Scientist: What is the target?

Colleague: An SMI1-KNR4 cell-wall protein from Pontibacter lucknowensis, possibly just one domain of it.

Scientist: Here is its sequence: MGLKCEGSTIESIEKEQNKRGIRLPKAYKDFLRVCGEGAAQLFCGDVIELRHLDYINDSGRETYEAAFGQKCPSNIFFILEHHGYSYCYFKLNDGDNPDLYLLVYGDEVTNELFGKIDHLLDYKIGLLKK

And the starting antibody Fv: VH: EVKLLESGPGLVQPSQTLSLTCTVSGFSLTRFGVSWVRQPPGKGLEWIAAIYRRGRKDYNSALKSRLSINRDTSKSQVFLKMNSLQTEDTAIYFCTRDGNGGPLGYWGPGTMVTVSS VL: DIQMTQSPPSLSASLGDKVTITCQASQDVFNYLAWYQQKPGKAPRQLIRYASKLSLGTPSRFSGSGSGRDFSFSISNVASEDIASYYCLQDSGPPTFGAGTKLEIK

Computed backbone of the complex, before any changes:
């Protein structure tokens, strides 16, 4: 009751790939097919929608540069923003299920391996089964 | 050093609009989000709104229809407006900055708002 | 919204006691849980973030534990300066506080 997951269409995902000149990993496209248009209770503190990827990447790339004093590598692709201080990203062209990294911004910065993309959705779904 | 300071009208009448200002120093609003939290006298804490470092806004769902949060980054100010005030909105209102990789780490001293006829 | 059920609502302790306060979330919040201390007439102060990580300046006699839905906060060797209200906060979703626990020294 109240769980609302809306997936992105194959067409909208391909349009986004073409717009950016990239190939997104299968695990992320599978995530977008499930939740790419929103997942209210599942991701209620996160920005994750396909239509917000410009925001997520602009915000994430600027945060990366503020954190490390370097241009953000072009192969880093952000998929999640949590409350303006936490971001998830993976590296483009790193297989069908690349590693996810968690960037936490604050007075001290951490940038650590979180896990795999497919674990993110399974983890969130497990939260709602209670 | 990080500082936040709330300012507001003190006493307002029901049905009027509350306007609060949070003036910050020691950090940039482009680097850290700011939230408003209120506390009715003798009661607990209630988060009511946030504006994040990139300008995205979020609101307490029960209050959302009456709230507006904005900022002026060049003046280091965050603004909260709340329409259609009722006596139940009487509270101390705090502004608070994100902490070191977490929420609500630095707090202002709060400003008392009394809603009374 | 995620509800936080905090227990007990009030607590009376002797100096030197160990006290424990709990929070239970209505859904899994991972480790997105913080603990705040509020002394009378003052703004809250964050003591613990990420369920168990001491915030800067927090004495080591404060501790936090838990993950998922069940969280505990403890004060070892309670001192008179610990008279305060204590609140948990989750920020896995839109932030919500527990109702608070008032600690008194008898």
């Amino acid at each position: 009751m109240g769980l609302k997951c809306e997936g992105s269409t194959i067409e909208s995902i391909e349009k986004e790939q073409n717009k950016r000149g990239i190939r997104l990993p299968k695990a992320y496209k599978d995530f977008l097919r499930v939740c790419g248009e929103g997942a209210a209770q599942l991701f209620c503190g996160d920005v994750i929608e396909l239509r917000h990827l410009d925001y997520i990447n602009d915000s994430g790339r600027e945060t990366y540069e503020a954190a490390f004093g370097q241009k953000c590598p072009s192969n880093i692709f952000f998929i999640l923003e949590h409350h303006g201080y936490s971001y998830c990203y993976f590296k483009l062209n790193d297989g069908d299920n690349p590693d996810l990294y968690l960037l936490v911004y604050g007075d001290e910065v951490t940038n650590e391996l979180f896990g795999k993309i497919d674990h993110l959705l399974d983890y969130k779904i497990g939260l709602l089964k209670k | 050093e990080v500082k936040l300071l709330e300012s507001g009208p003190g006493l307002v009448q029901p049905s009027q609009t509350l306007s609060l200002t949070c003036t910050v120093s020691g950090f940039s609003l482009t680097r850290f989000g700011v939230s408003w939290v209120r506390q009715p006298p003798g009661k607990g804490l209630e988060w009511i709104a946030a504006i994040y470092r990139r300008g995205r806004k979020d609101y307490n769902s029960a209050l959302k229809s009456r709230l507006s949060i904005n900022r002026d980054t060049s003046k280091s100010q965050v603004f909260l407006k709340m329409n259609s005030l009722q006596t139940e909105d009487t509270a101390i209102y705090f502004c608070t900055r994100d902490g070191n990789g977490g929420p609500l780490g630095y707090w202002g001293p709060g400003t008392m708002v009394t809603v009374s006829s | 919204d995620i509800q936080m059920t905090q227990s007990p609502p009030s607590l009376s302790a002797s100096l030197g006691d160990k006290v424990t306060i709990t929070c239970q979330a209505s859904q899994d919040v991972f480790n997105y849980l913080a603990w705040y201390q509020q002394k009378p007439g003052k703004a809250p102060r964050q003591l613990i973030r990420y369920a168990s990580k001491l915030s800067l300046g927090t004495p080591s006699r404060f501790s936090g534990s838990g993950s998922g839905r069940d969280f505990s906060f403890s004060i070892s060797n309670v001192a008179s300066e610990d008279i305060a209200s204590y609140y948990c906060l989750q920020d896995s979703g839109p932030p919500t506080f527990g109702a608070g626990t008032k600690l008194e020294i008898k």

Where is the site?

Colleague: It spans helix residues such as Y55, T63 and Y123, strand residues such as E81, H82 and Y105, and loops carrying Q41, H83 and D107. Antibody residues take H: or L: for heavy or light chain and are numbered sequentially along each; unprefixed residues are the target's. All structures and binding effects here are computed, not measured in a laboratory.

Scientist: The first mutant is H:R54L/H:R97K. H:R54 in CDR-H2 touches D58 and S59 and forms a salt bridge with E62, while H:R97 in CDR-H3 pairs with D107. What happens?

Colleague: It comes out about level in the prediction, so the start remains the working design. The pose shifts, the leucine meets V47, H52 and Y55, and the lysine finds no lasting partner. H:R31 takes over E62, perhaps offsetting the lost salt bridges.

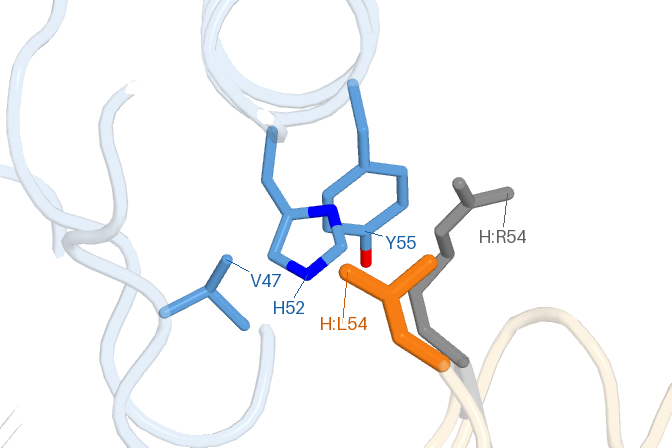
H:R54L near V47, H52 and Y55, with the old binder overlaid on the new pose, the old side chain gray, the new one orange and target residues blue. Only one of the repeated predictions is pictured each time, with dashes for its possible hydrogen bonds; a bond that most other predictions lack is treated as absent in the text.

Scientist: What about L:D28L, in CDR-L1, where the aspartate rests against L127?

Colleague: The prediction is essentially unchanged, and the edit is not kept. The leucine reaches Q41 and L128, but H:R56 loses its salt bridge to E81, so gains and losses may cancel.

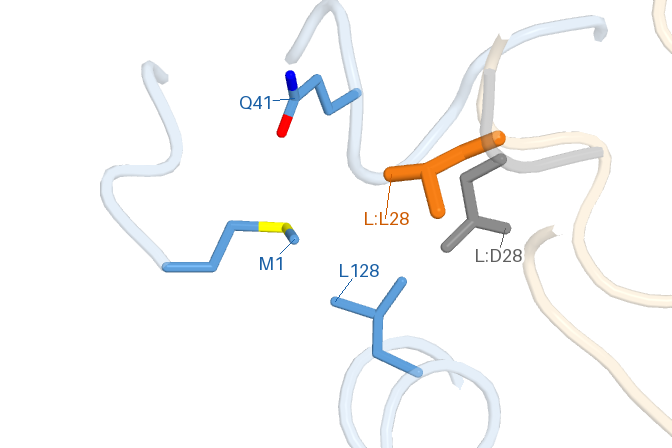
L:D28L with M1, Q41 and L128, the old binder overlaid on the new pose.

Scientist: H:Y52 in CDR-H2 lies against H83. How does H:Y52G fare?

Colleague: Far behind in the prediction, with no reliable placement on the target. Glycine removes the ring and loosens the backbone, so the tyrosine probably supports both the histidine contact and its own loop.

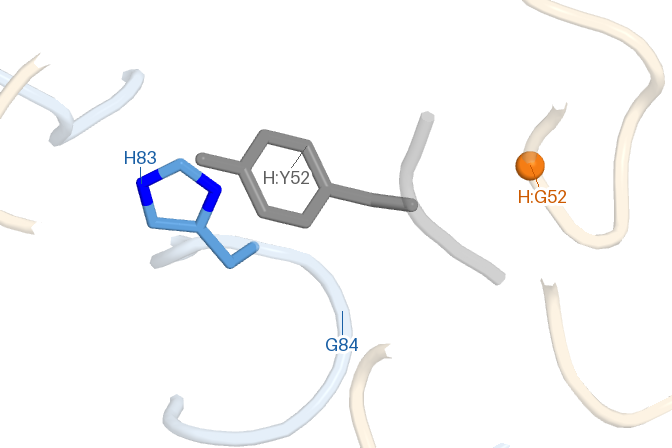
H:Y52G beside H83 and G84.

Scientist: And H:R31D? That CDR-H1 arginine contacts Y105.

Colleague: This mutant comes out ahead in the prediction and becomes the working design. Aspartate still touches Y105, while H:R54 gains a salt bridge to D58 and H:Y106 settles against D107. Removing one arginine from an arginine-rich surface may help its neighbours find their places.

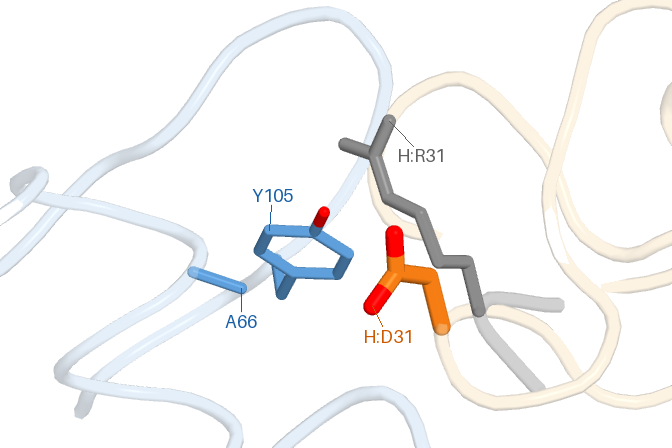
H:R31D with A66 and Y105.

Scientist: Suppose L:D28L goes onto that background, where the aspartate touches L128.

Colleague: Here it falls behind in the prediction and is dropped. Leucine touches L128 too, so the contacts don't explain the difference. On neither background does a hydrophobic side chain help.

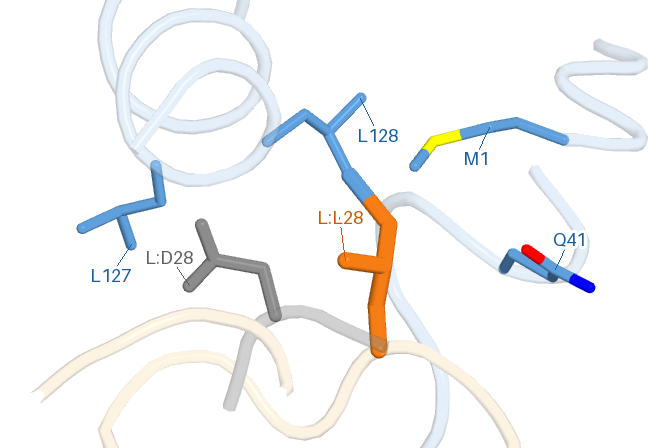
L:D28L among M1, Q41, L127 and L128.

Scientist: H:G33 in CDR-H1 has no lasting target contact. What does H:G33N do?

Colleague: It puts the mutant far behind in the prediction, and the docking becomes uncertain. There may be little room for a side chain, or the loop may need glycine's backbone freedom.

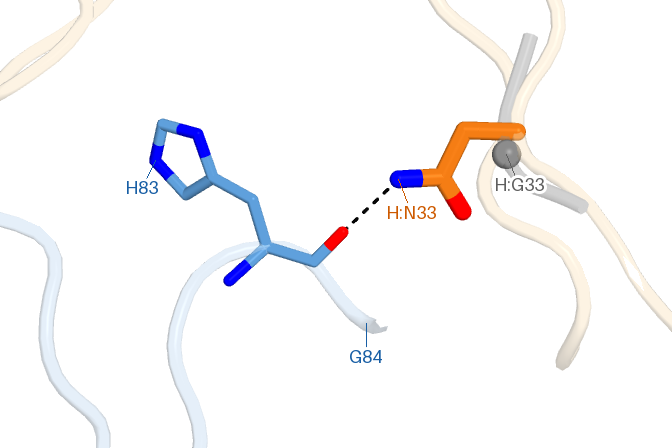
H:G33N near H83 and G84.

Scientist: Next is H:D98F in CDR-H3, where the aspartate only grazes H83 and Y85.

Colleague: That comes out far behind in the prediction. The ring does no more than graze the same pair, and H:Y106 loses some contact with D107. The aspartate may matter for the loop's shape more than for touching the target.

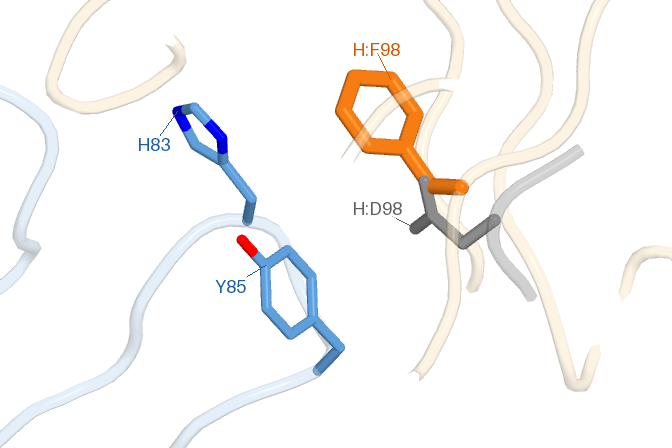
H:D98F with H83 and Y85.

Scientist: How about L:P94Q? This CDR-L3 proline just brushes C44.

Colleague: The prediction puts it ahead, so it joins H:R31D in the working design. Glutamine makes no persistent target contact, leaving the gain unexplained at the interface. Releasing proline's backbone constraint may let the loop sit better.

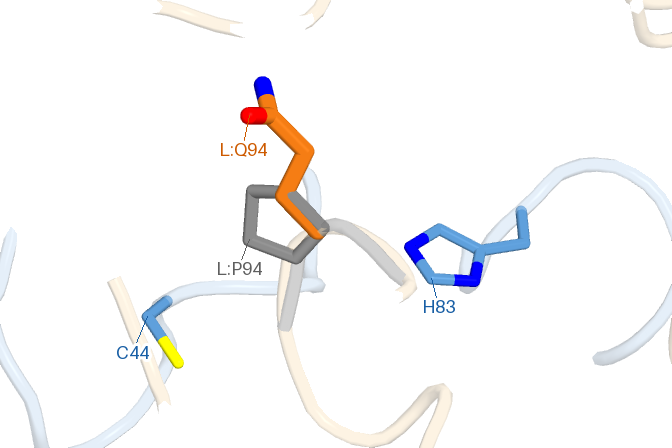
L:P94Q near C44 and H83.

Scientist: Now H:D31Y, replacing the aspartate that touches Y105.

Colleague: About even in the prediction, so aspartate stays. Tyrosine keeps Y105 and adds A66. Since a neutral ring does as well, the earlier gain probably reflects losing arginine more than acquiring a negative charge.

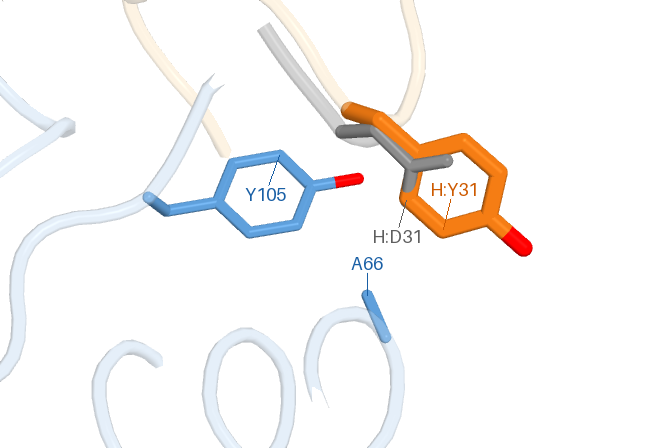
H:D31Y beside A66 and Y105.

Scientist: Take H:R56Y/H:G102N. H:R56 in CDR-H2 lies along V47 and Y55, hydrogen-bonds to Y55 and pairs with E81. H:G102 in CDR-H3 skims Y85.

Colleague: The pair lands far behind in the prediction, without a dependable pose. Tyrosine cannot form the salt bridge, and asparagine may crowd CDR-H3, but this mutant cannot separate the two effects.

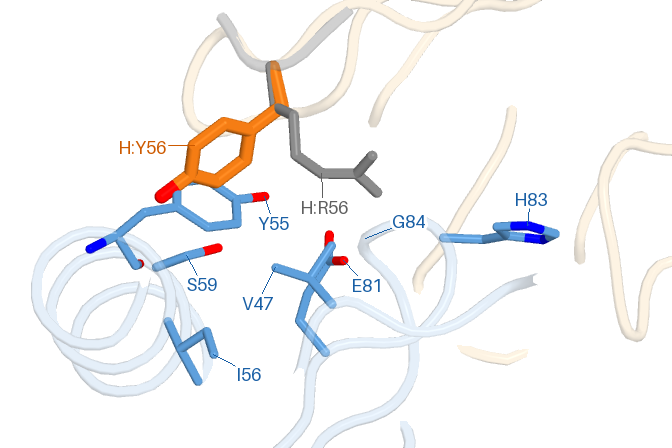
H:R56Y overlaid on the earlier pose, with V47, Y55, I56, S59, E81, H83 and G84.

Scientist: And H:R56L alone, changing that same partner of V47, Y55 and E81?

Colleague: Also far behind in the prediction. Leucine retains only a glancing contact with Y55, and contacts with G84, Y105 and D107 fall away elsewhere. Arginine seems suited here because its long stem covers nonpolar surface while its charged tip reaches E81.

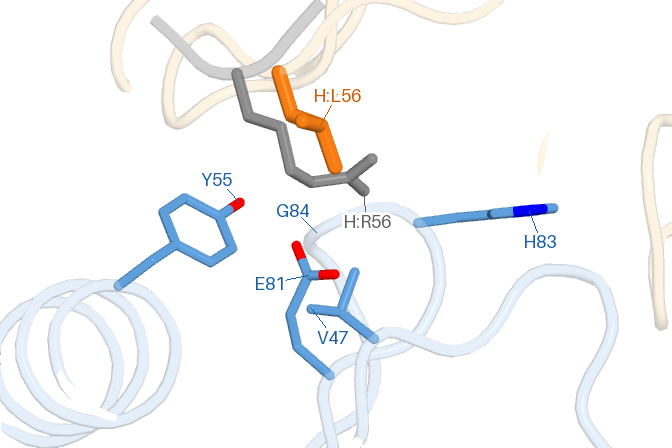
H:R56L with V47, Y55, E81, H83 and G84.

Scientist: What of L:Y32N/L:D91E? L:Y32 in CDR-L1 leans on H82. L:D91 in CDR-L3 touches H83, makes backbone hydrogen bonds with H82 and H83, and hydrogen-bonds to Y85.

Colleague: The prediction hardly moves, and neither edit is kept. Asparagine lets go of H82, while glutamate bonds to both histidines but loses Y85. A new hydrogen bond from H:D31 to Y105 may help compensate.

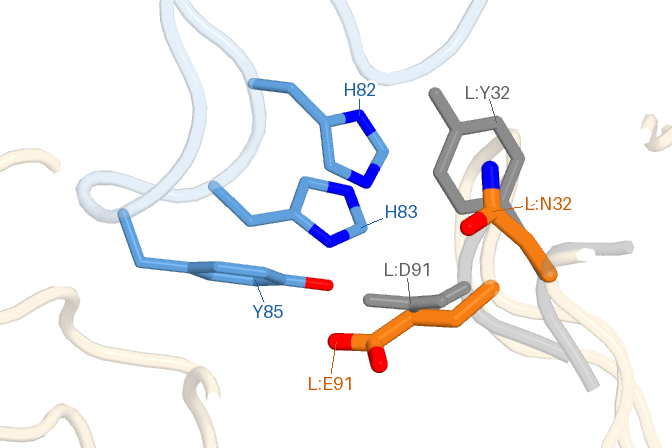
L:Y32N/L:D91E with H82, H83 and Y85.

Scientist: Then L:F30Q/L:Y32Q, both in CDR-L1. The phenylalanine sits against K124 and L127, the tyrosine against H82.

Colleague: Together they come out ahead in the prediction and enter the working design. L:Q30 meets Y123, L:Q32 just skims H82, and L:Q27 gains a hydrogen bond to the backbone of Q41, although H:R54 loses D58. Flexible polar side chains may let this loop settle better than two rings do, but neither edit can be credited alone.

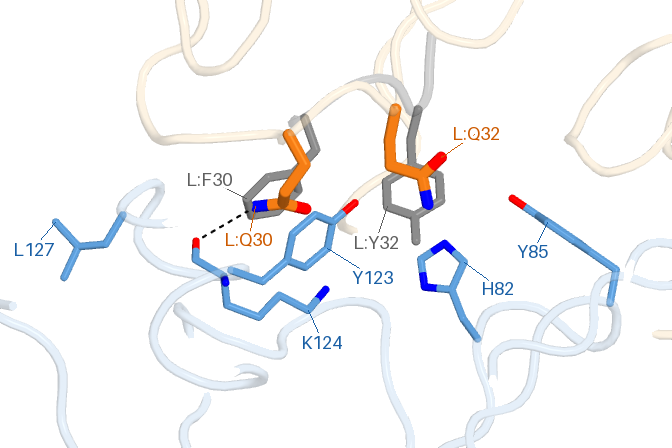
L:F30Q/L:Y32Q with H82, Y85, Y123, K124 and L127.

Scientist: H:N100 in CDR-H3 touches D107 and E108, hydrogen-bonding to both the backbone and side chain of E108. What follows from H:N100P?

Colleague: The mutant drops far behind in the prediction. The pose shifts, and proline lies against Y85, Y105 and G106 instead. It cannot donate hydrogen bonds, which is probably what this acidic loop needs.

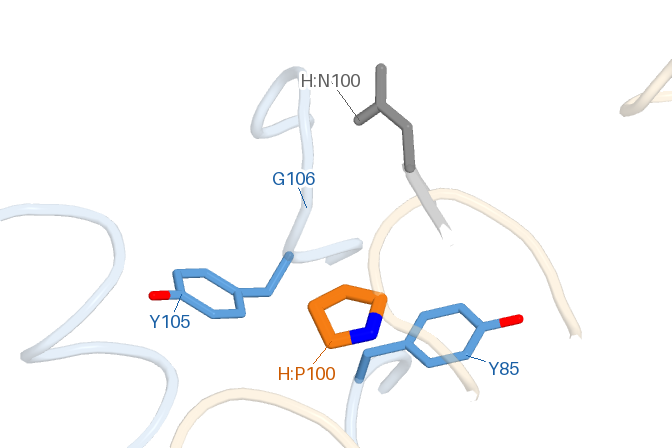
H:N100P with Y85, Y105 and G106, the old binder overlaid on the new pose.

Scientist: And H:R53I in CDR-H2? The arginine hydrogen-bonds to T63 and contacts G84 and Y105.

Colleague: It trails far behind in the prediction. Isoleucine keeps G84 and Y105 but loses T63, and H:N100 loses its side-chain bond to E108. A new salt bridge between L:D28 and K130 does not rescue it. Reach and a polar tip appear to matter here.

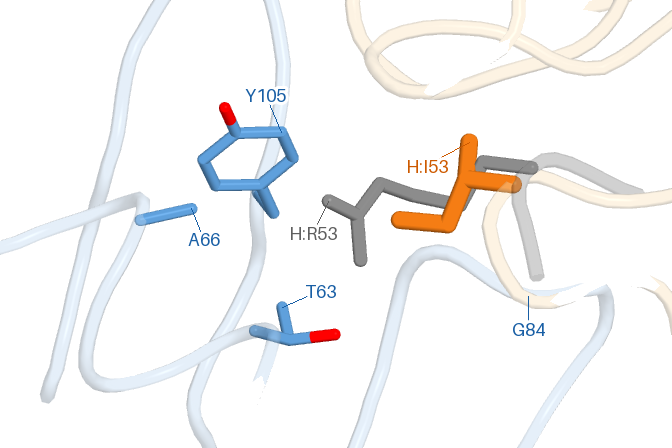
H:R53I with T63, A66, G84 and Y105.

Scientist: What about H:F32H/H:G33N in CDR-H1? The phenylalanine covers G106 and D107, and the glycine has no steady partner.

Colleague: Far behind, in the prediction. Histidine holds no lasting contact. Asparagine bonds to the backbone of H83, but the H:R97 salt bridge to D107 and the H:N100 bonds to E108 disappear. A side chain at H:33 may displace its neighbours. Because H:G33N is already costly alone, the histidine's share is unclear.

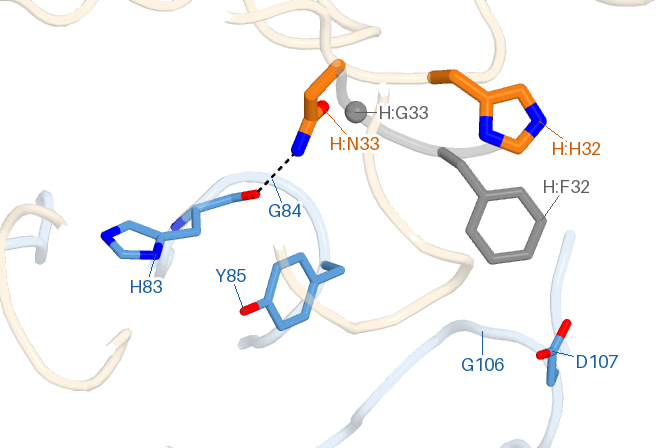
H:F32H/H:G33N with H83, G84, Y85, G106 and D107.

Scientist: Which design is best overall?

Colleague: The one carrying H:R31D/L:F30Q/L:Y32Q/L:P94Q, which comes out far ahead of the start in the prediction, with a confidently modelled interface.

Its sequence is: VH: EVKLLESGPGLVQPSQTLSLTCTVSGFSLTDFGVSWVRQPPGKGLEWIAAIYRRGRKDYNSALKSRLSINRDTSKSQVFLKMNSLQTEDTAIYFCTRDGNGGPLGYWGPGTMVTVSS VL: DIQMTQSPPSLSASLGDKVTITCQASQDVQNQLAWYQQKPGKAPRQLIRYASKLSLGTPSRFSGSGSGRDFSFSISNVASEDIASYYCLQDSGQPTFGAGTKLEIK

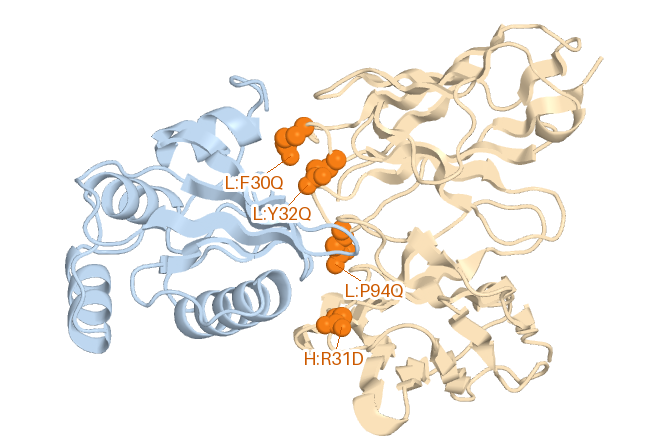
The final complex, with the target pale blue, the binder pale orange and side chains that differ from the start as orange spheres.

Scientist: So what does this target want from a binder?

Colleague: The predictions favor a CDR-H2 with an aromatic ring at H:52 against H83 and G84, and long arginines at H:53 for T63 and at H:56 for V47, Y55 and E81. They favor a hydrogen-bond donor at H:100 for E108, glycine at H:33 and aspartate at H:98. H:F32 and H:R97 meet D107, H:R54 pairs with E62, and L:D91 bonds to H82 and Y85, though none of these four is changed in isolation.

Around that core, they favor aspartate or tyrosine over arginine at H:31, glutamines together at L:30 and L:32, and glutamine over proline at L:94. They argue against stripping the H:52 ring, swapping H:R53 or H:R56 for shorter hydrophobic residues, placing proline at H:100, and adding bulk at H:33 or H:98, even though those two hardly touch the target.